# Designing a minibinder for a Gloeobacterales inositol-phosphate phosphatase

A lone tryptophan stands out in the binding site on this inositol-phosphate phosphatase from Gloeobacterales. It belongs to a helical surface rich in acidic residues, bordered by strands and a loop that carry arginines. The binder has 64 residues and meets the site with two helices.

Target sequence: MEPTPEYLLEIARQTAWGAADIVLDYYKQPIAIEEKLDGPVTTADIAADRFILEQLRSEFGTRQFAYLSEETIGGGERFDRPLVWVIDPIDGTRDFIDGTGEFAVHIALVEEGRPILGAVAWPVRECVYFARKGGGAFVEDRAGRRERIRVSEVTVPKECRIIVSRAHRDWRLDALLARLPKKEQIIHGGLGCKLCSIAAGEAEVYIGLSGKTAPRDWDLAAPQLVLEEAGGTVSRFDSEPLIYNRADMRLWGGLIASNGLTHARWCAQLPGLLEQVEQAGPNL

Starting binder: NRELRLLRKMIERQRANIEYFLENKDSMSEEERERFIYTLPIQLRFIIKYGARILRDIMERRRR

Co-folded model of the target and the binder:
């Protein structure tokens, strides 16, 4: 018996809630931290990863599904299965460690390089954002009360609130932001928190630019689908789509997520502005 | 024991959700009621699976 899209999303949502409970139990407690090349890992990340994988594998097995998580990168089966669960047990581990509350659990299902459902739990806010392709985007509380969410209706870049990352940013990104029209900048931690804020109409655009490191599939797959089903758009600066489940799962380059209505205007400006910034150099 | 405390917390939250449903079901939409009934066995199964893993881990450590 093949699971329906409704059942797949139900399991993803409930798994995200369970993982959020695990993550919250560790939050602001003494915890072991390991500094890895790609950033920190804590006992909470490992516990949540184990829980998520055990629940999903128990429900779906490995015949039609492969599993890709930040903490447990599998073998090559993700290239031989039609469906891949893409998981970040804690997006924003530095924010988790620092106690900002701006971290999330990401669970997505990817088909042919594209997310088809996603759940993003925001443990400190006690909510889960979720969507499946064609079903719209929602946010729910622990009692299962849900609201449909949509992006804002802002159409003019000058009126946009731009979300930027809390961590150290590439000098090129700062130079770009200085040249872009905007109403204000909002600082946020995790990518799931940023994109879900746009999906809920709380901001209009996120601009990211990879440098020494790049976001991975698990950082973006789930929140991308939530944002898209809320009416937003995610692309590269030149409007090309993001493709998931490649051998190199890093999403290099300029990335933009928006309320959709302003997306074409940003993409029209960004490649040229980036070229100007790079020609001018870091001492602007 | 952190894992057992977490399991207890999960159980207590589900009990509270059931109580909320029983107190408020008449003011919920039919869609909301059906969703709760559909979700409840799934959530309970997650709690059971988590508890079973904790027990297996305890038994594995004792065999060593």
């Amino acid at each position: 018996m093949e699971p329906t899209p409704e059942y797949l999303l139900e399991i993803a949502r409930q798994t995200a809630w369970g993982a959020a409970d695990i993550v919250l139990d560790y939050y602001k407690q003494p915890i072991a931290i390991e500094e890895k090349l790609d950033g920190p890992v804590t006992t909470a990340d490992i516990a949540a990863d184990r829980f998520i994988l055990e629940q999903l594998r128990s429900e779906f097995g490995t015949r039609q599904f492969a599993y890709l998580s930040e903490e447990t990168i599998g073998g090559g089966e993700r290239f031989d299965r039609p469906l891949v669960w893409v998981i970040d047990p804690i997006d924003g581990t530095r924010d988790f460690i620092d106690g900002t509350g701006e971290f999330a659990v990401h669970i997505a299902l990817v088909e042919e390089g594209r997310p088809i459902l996603g759940a993003v739990a925001w443990p400190v806010r006690e909510c889960v954002y979720f969507a499946r392709k064609g079903g719209g985007a929602f946010v729910e509380d622990r009692a299962g009360r849900r609201e449909r969410i949509r992006v804002s209706e802002v159409t003019v870049p000058k009126e946009c609130r731009i979300i930027v990352s809390r961590a150290h940013r590439d000098w090129r990104l700062d130079a770009l932001l200085a040249r872009l029209p905007k109403k204000e900048q909002i600082i946020h931690g995790g990518l799931g928190c940023k994109l879900c804020s746009i999906a809920a109409g709380e901001a209009e655009v996120y601009i990211g630019l990879s440098g020494k490191t790049a976001p991975r599939d698990w950082d973006l797959a789930a929140p991308q689908l939530v944002l898209e089903e809320a009416g937003g758009t995610v692309s590269r600066f030149d409007s090309e789509p993001l493709i998931y489940n490649r051998a190199d799962m890093r999403l290099w380059g300029g990335l933009i997520a928006s309320n959709g209505l302003t997306h074409a205007r940003w993409c029209a400006q960004l490649p040229g502005l980036l070229e100007q910034v790079e020609q001018a150099g870091p001492n602007l | 024991n952190r894992e057992l405390r977490l399991l207890r917390k999960m159980i207590e939250r589900q009990r509270a959700n059931i109580e909320y449903f029983l107190e408020n079901k008449d003011s919920m939409s039919e869609e909301e009621r059906e969703r709760f009934i559909y979700t409840l066995p799934i959530q309970l199964r997650f709690i059971i699976k988590y508890g079973a893993r904790i027990l297996r881990d305890i038994m594995e450590r004792r065999r060593r």

All structures and binding outcomes here come from computed predictions, not measurements. Each step mutates the baseline, meaning the best binder so far.

## Step 1: Y20S+R53F

With Y20S+R53F, predicted binding is weaker. On binder helix 1, Tyr20 grazes target Arg145, whereas serine makes no lasting contact. On helix 2, Phe53 rests against target Arg50 and Glu54 but cannot keep arginine's salt bridge to Glu54, which binder Arg56 takes over. Either mutation could be responsible.

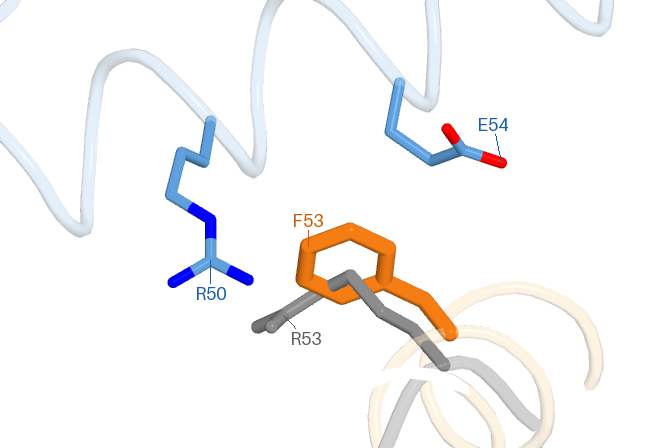
R53F beside target Arg50 and Glu54, with the old side chain gray, the new one orange and target residues blue. In every panel, a dashed line is a polar contact in that particular model; the text follows the consensus of the predictions, so the two can differ.

## Step 2: M10D+T39Y+Y50F

M10D+T39Y+Y50F is predicted to bind far more weakly, and the binder cannot be placed reliably. In the baseline, Met10 skims target Gly18 and Asp21, Thr39 hydrogen-bonds to target Glu10, and Tyr50 leans on target Phe51. The new aspartate may repel Asp21, or tyrosine may crowd Glu10, but the effects cannot be separated.

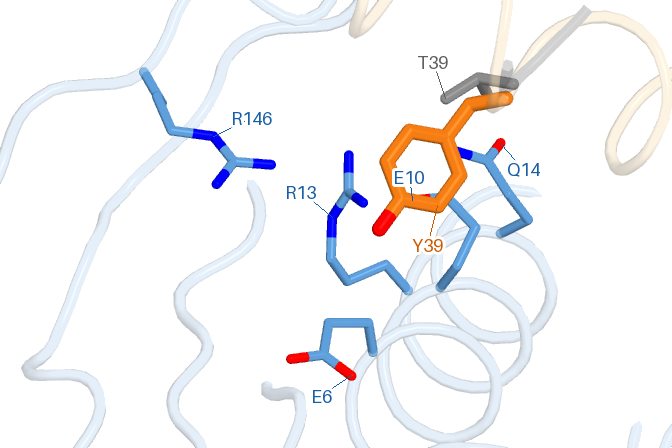
T39Y laid onto the baseline pose, near target Glu10, Arg13 and Gln14.

## Step 3: R5Y

R5Y lowers predicted affinity. Arg5, on binder helix 1, forms a salt bridge with target Asp25, and the mutant has no dependable docking position. Neutral tyrosine cannot replace that charge pair, which probably helps locate the helix.

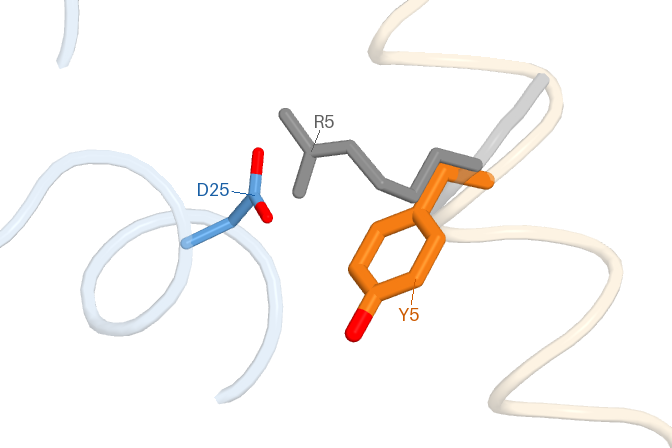
R5Y beside target Asp25.

## Step 4: R2I+L6H+T39S

Predicted binding is weaker with R2I+L6H+T39S. Binder Ile2 still touches target Asp25 but loses arginine's salt bridge and backbone hydrogen bond there, along with its contact with target Tyr26. Binder His6 keeps leucine's contacts with target Ile22 and Asp25 but not Asp21. Binder Ser39 preserves the hydrogen bond to target Glu10, so the helix 1 mutations seem the likelier cause.

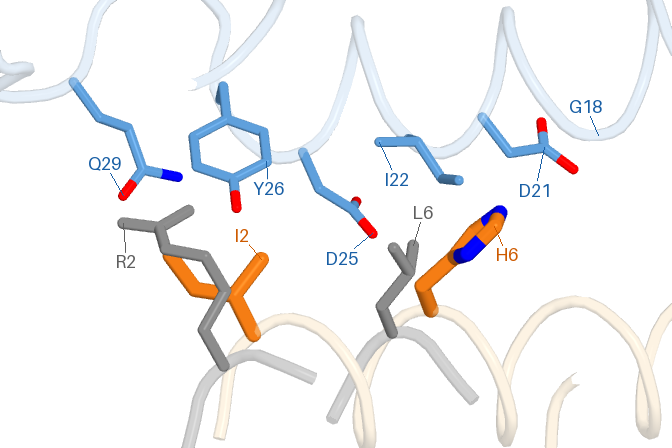
L6H and R2I near target Asp21, Ile22, Asp25 and Tyr26.

## Step 5: F46N

F46N makes predicted affinity much lower. Phe46, on binder helix 2, nestles among target Ile11, Gln14, Thr15 and Gln55. The smaller, polar asparagine presumably leaves this space unfilled, and no trustworthy complex emerges.

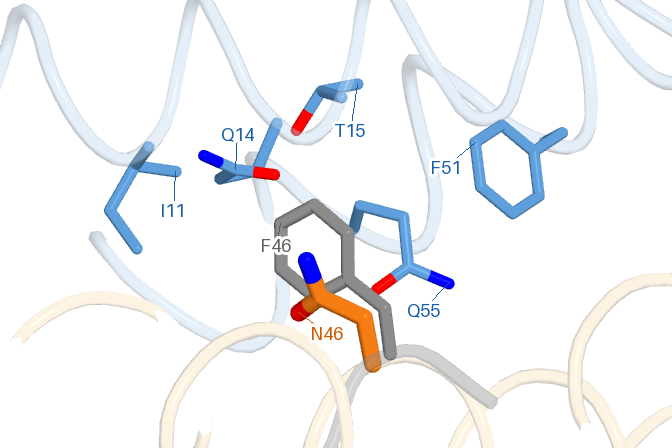
F46N among target Ile11, Gln14, Thr15, Phe51 and Gln55.

## Step 6: R13W+F46Y

The R13W+F46Y mutant is predicted to bind much more weakly, and its placement is uncertain. Tryptophan cannot form the salt bridge that binder Arg13 makes with target Asp21. Tyrosine keeps the ring at binder position 46 but adds a hydroxyl that may fit poorly near target Ile11 and Gln55. This step isolates neither effect.

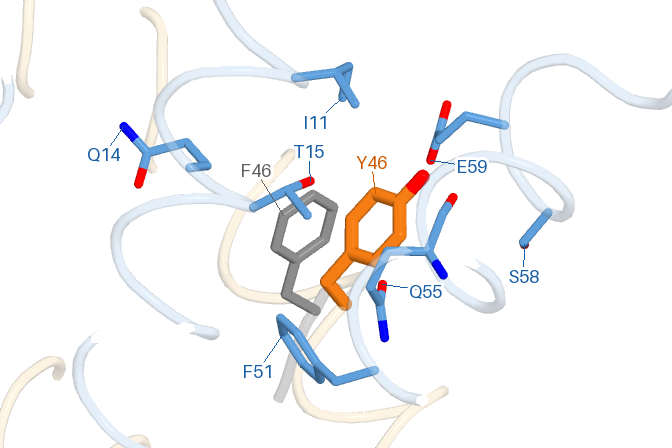
F46Y laid onto the baseline pose, near target Ile11, Gln14, Thr15 and Gln55.

## Step 7: G51A

G51A is predicted to bind more tightly and becomes the baseline. Neither residue at this helix 2 position makes a lasting target contact. New packing appears on helix 1 instead, where binder Leu6, Lys9 and Arg13 meet target Gly18, Asp21 and Trp17, respectively. Alanine favors a helix more than glycine does, so it may help by steadying the binder's fold.

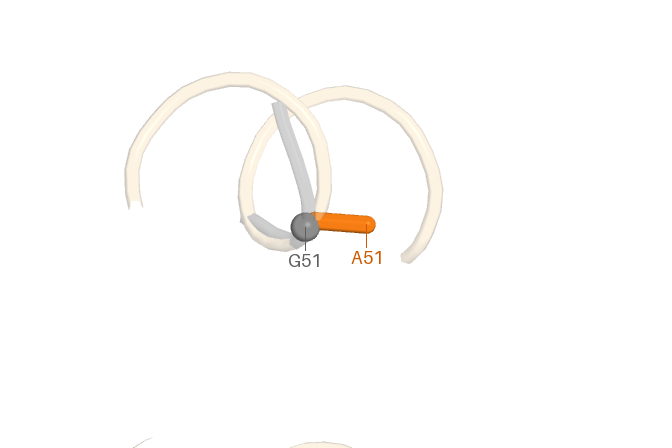
G51A with the old binder laid onto the new pose and no target residue close enough to draw.

## Step 8: R2K+L6M

R2K+L6M gives far weaker predicted binding, with no reliable bound arrangement. In the baseline, Arg2 engages target Asp25 and Tyr26, while Leu6 fits among target Gly18, Asp21, Ile22 and Phe51. The mutations preserve charge and hydrophobicity, suggesting that arginine's flat guanidinium group, leucine's branched shape or both matter.

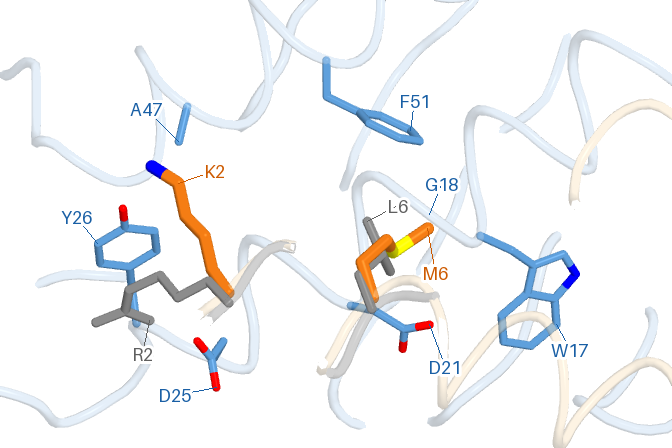
L6M and R2K laid onto the baseline pose, near target Gly18, Asp21, Asp25, Tyr26 and Phe51.

## Step 9: L6A+R35K+Q43L

Predicted affinity is much lower for L6A+R35K+Q43L, and the binder's position is unresolved. Alanine removes most of the Leu6 side chain that reaches target Ile22 and Phe51. The other mutations alter binder Arg35, against target Arg146, and binder Gln43, against target Gln14. Lost packing at position 6 is plausible but unproven as the cause.

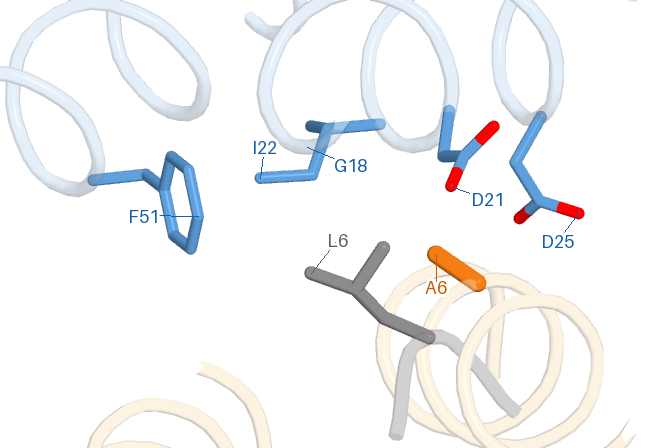
L6A near target Gly18, Asp21, Ile22, Asp25 and Phe51.

## Step 10: R13W

R13W alone is predicted to bind far more weakly. Binder Arg13 lies against target Trp17 and Arg142, despite sharing the latter's charge. Tryptophan would remove that repulsion, yet it yields no convincing complex. The space may need a slender, flexible side chain that can reach polar partners.

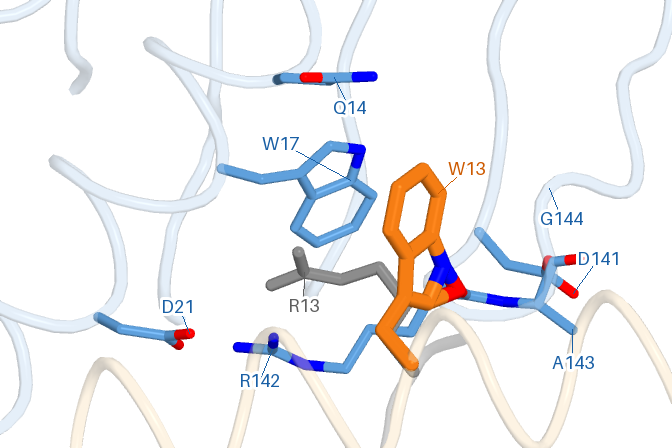
R13W near target Gln14, Trp17, Asp21 and Arg142.

## Step 11: R2K+F46Q

With R2K+F46Q, predicted binding is much weaker, and the mutant cannot be docked with certainty. Lysine may reproduce binder Arg2's bonds to target Asp25 poorly, while glutamine removes the binder's ring from beside target Ile11, Gln14 and Gln55. The result resembles that of F46N, although R2K may contribute.

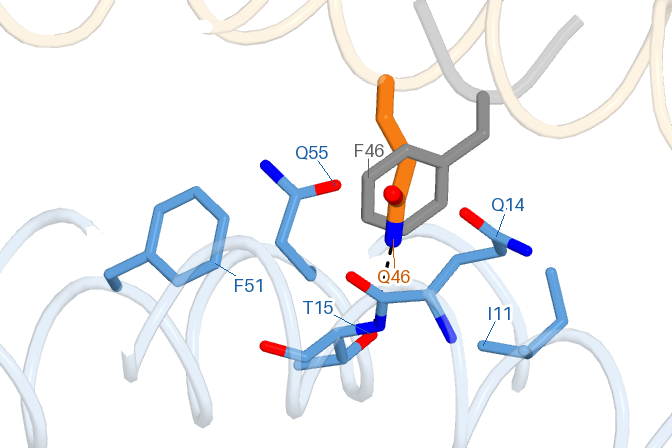
F46Q among target Ile11, Gln14, Thr15, Phe51 and Gln55.

## Step 12: F46T

F46T sharply lowers predicted affinity and leaves the binding geometry undefined. Threonine is probably too short to span target Ile11, Gln14 and Gln55 as binder Phe46 does, and its branching near the backbone suits helices poorly.

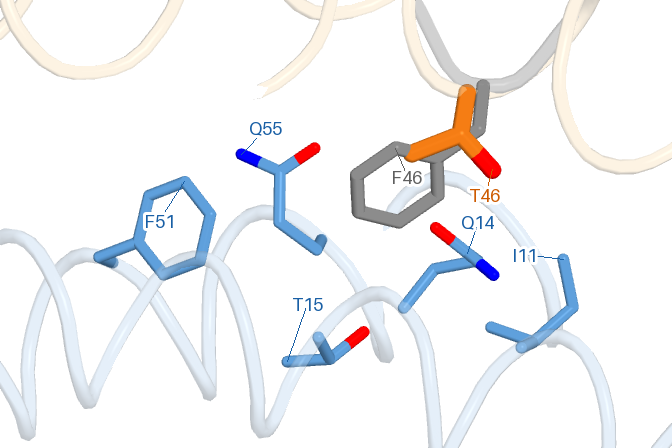
F46T laid onto the baseline pose, near target Ile11, Gln14 and Gln55.

## Step 13: Y50L

Y50L is predicted to bind much more weakly. Binder Tyr50 rests on target Phe51, whereas leucine finds no consistent partner. The helix 1 contacts gained with G51A also disappear, and the return of starting contacts with target Glu10 and Asp25 does not compensate. The aromatic pairing may help seat the whole binder.

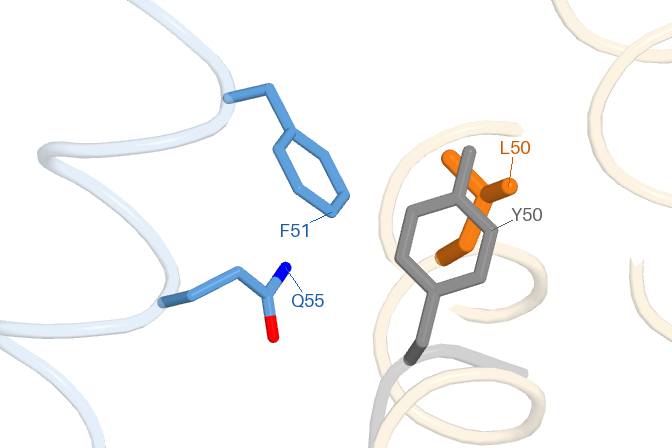
Y50L beside target Phe51 and Gln55.

## Step 14: A16L+E32D

A16L+E32D gives far stronger predicted binding and becomes the baseline. On helix 1, Leu16 reaches target loop residue Ala143, where alanine has no stable contact. Binder Asn17 gains a hydrogen bond to the Ala143 backbone, and binder Phe46 now meets target Phe51. Position 32 on helix 2 makes no persistent contact before or after, so leucine's longer reach is the likelier explanation, though it is not tested alone.

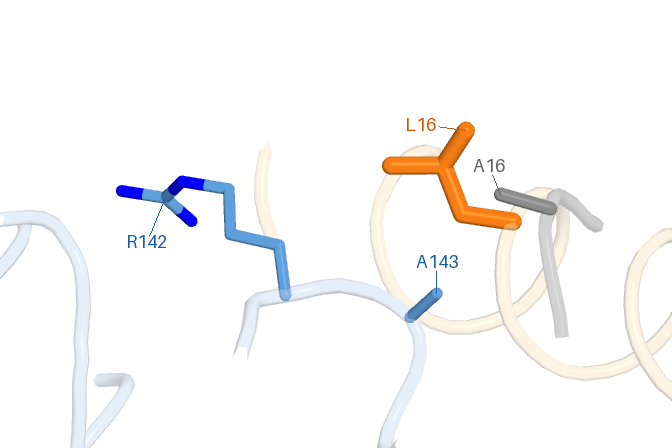
A16L beside target Arg142 and Ala143.

## Step 15: R35E+K49V+R53K

Predicted affinity is far lower with R35E+K49V+R53K. Binder Glu35 replaces a like-charge pairing with salt bridges to target Arg13 and Arg146, but sits near target Glu10. Binder Val49 loses lysine's hydrogen bond to target Ser58 and salt bridge to target Glu59. Binder Lys53 only brushes target Glu54, arginine's former salt-bridge partner. These costs apparently outweigh the new charge pairs.

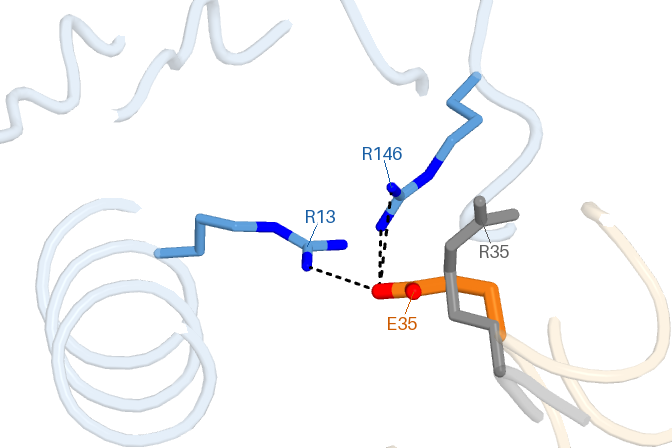
R35E beside target Arg13 and Arg146.

## Step 16: R35F+T39S+R53S

R35F+T39S+R53S has higher predicted affinity and becomes the baseline. Binder Phe35 settles against target Arg13, Phe130 and Arg146, without arginine's like charge. Binder Ser39 hydrogen-bonds to target Glu10 and Arg13, where threonine merely touches Glu10. Binder Glu31 also gains salt bridges to target Arg146 and Arg148. Ser53 gives up the bridge to target Glu54, so that link appears dispensable in this combination.

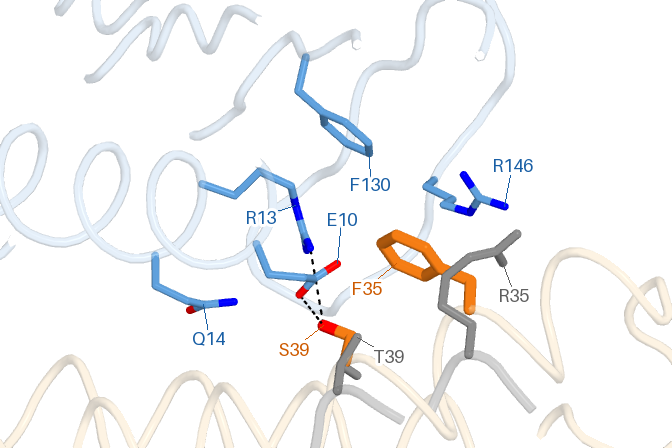
R35F and T39S near target Glu10, Arg13, Gln14, Phe130 and Arg146.

## Step 17: R2I+L6Y+K9F

R2I+L6Y+K9F is predicted to bind far more weakly, with no credible placement. It removes the positive charges of binder Arg2 and Lys9 beside target Asp25 and Asp21. It also puts a bulky ring where binder Leu6 meets target Gly18, Ile22 and Phe51. Lost attraction and crowding may both contribute.

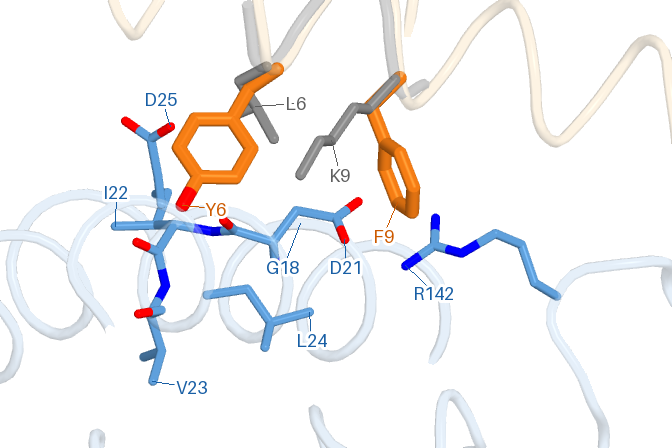
L6Y and K9F laid onto the baseline pose, near target Gly18, Asp21, Ile22 and Asp25.

## The best design

The best design comes from step 16 and carries A16L+E32D+R35F+T39S+G51A+R53S. It is predicted to bind far more tightly than the starting binder, and its interface is modelled with confidence.

Final binder: NRELRLLRKMIERQRLNIEYFLENKDSMSEEDREFFIYSLPIQLRFIIKYAASILRDIMERRRR

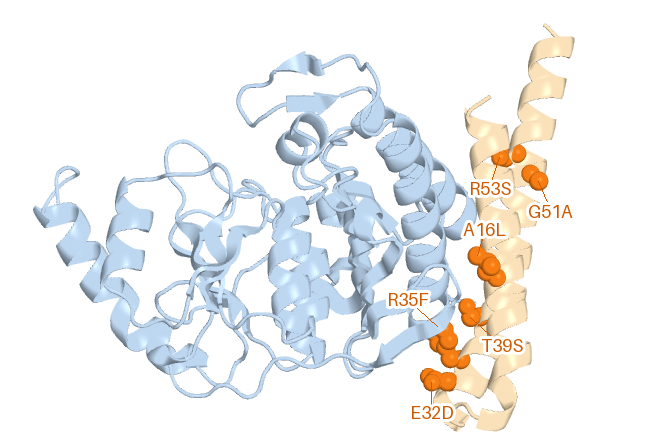
The final complex, with the target pale blue, the binder pale orange and side chains that differ from the start as orange spheres.

## What this target wants from a binder

The predictions favor an aromatic center on binder helix 2: Phe46 among target Ile11, Gln14, Thr15, Phe51 and Gln55, and Tyr50 against target Phe51. On helix 1, they favor Arg5 paired with target Asp25 and Arg13 beside target Trp17. Binder Arg2, Leu6 and Lys49, which meet target Asp25, Ile22 and Glu59 respectively, also look worth keeping, though that evidence comes from combined mutations.

Predicted gains come with helix-forming alanine at binder position 51 and with better coverage of the target's loop and strands. The favored combinations include hydrophobic Leu16 against target Ala143, aromatic Phe35 against target Phe130 and its neighboring arginines, and small, polar Ser39 between target Glu10 and Arg13. Acidic residues at binder positions 31 and 32 complement target Arg146 in the final model.

The predictions argue against small polar residues at binder position 46, leucine at 50, tryptophan at 13 and tyrosine at 5. Less directly, they discourage reshaping Leu6 or removing the positive charges at positions 2 and 49.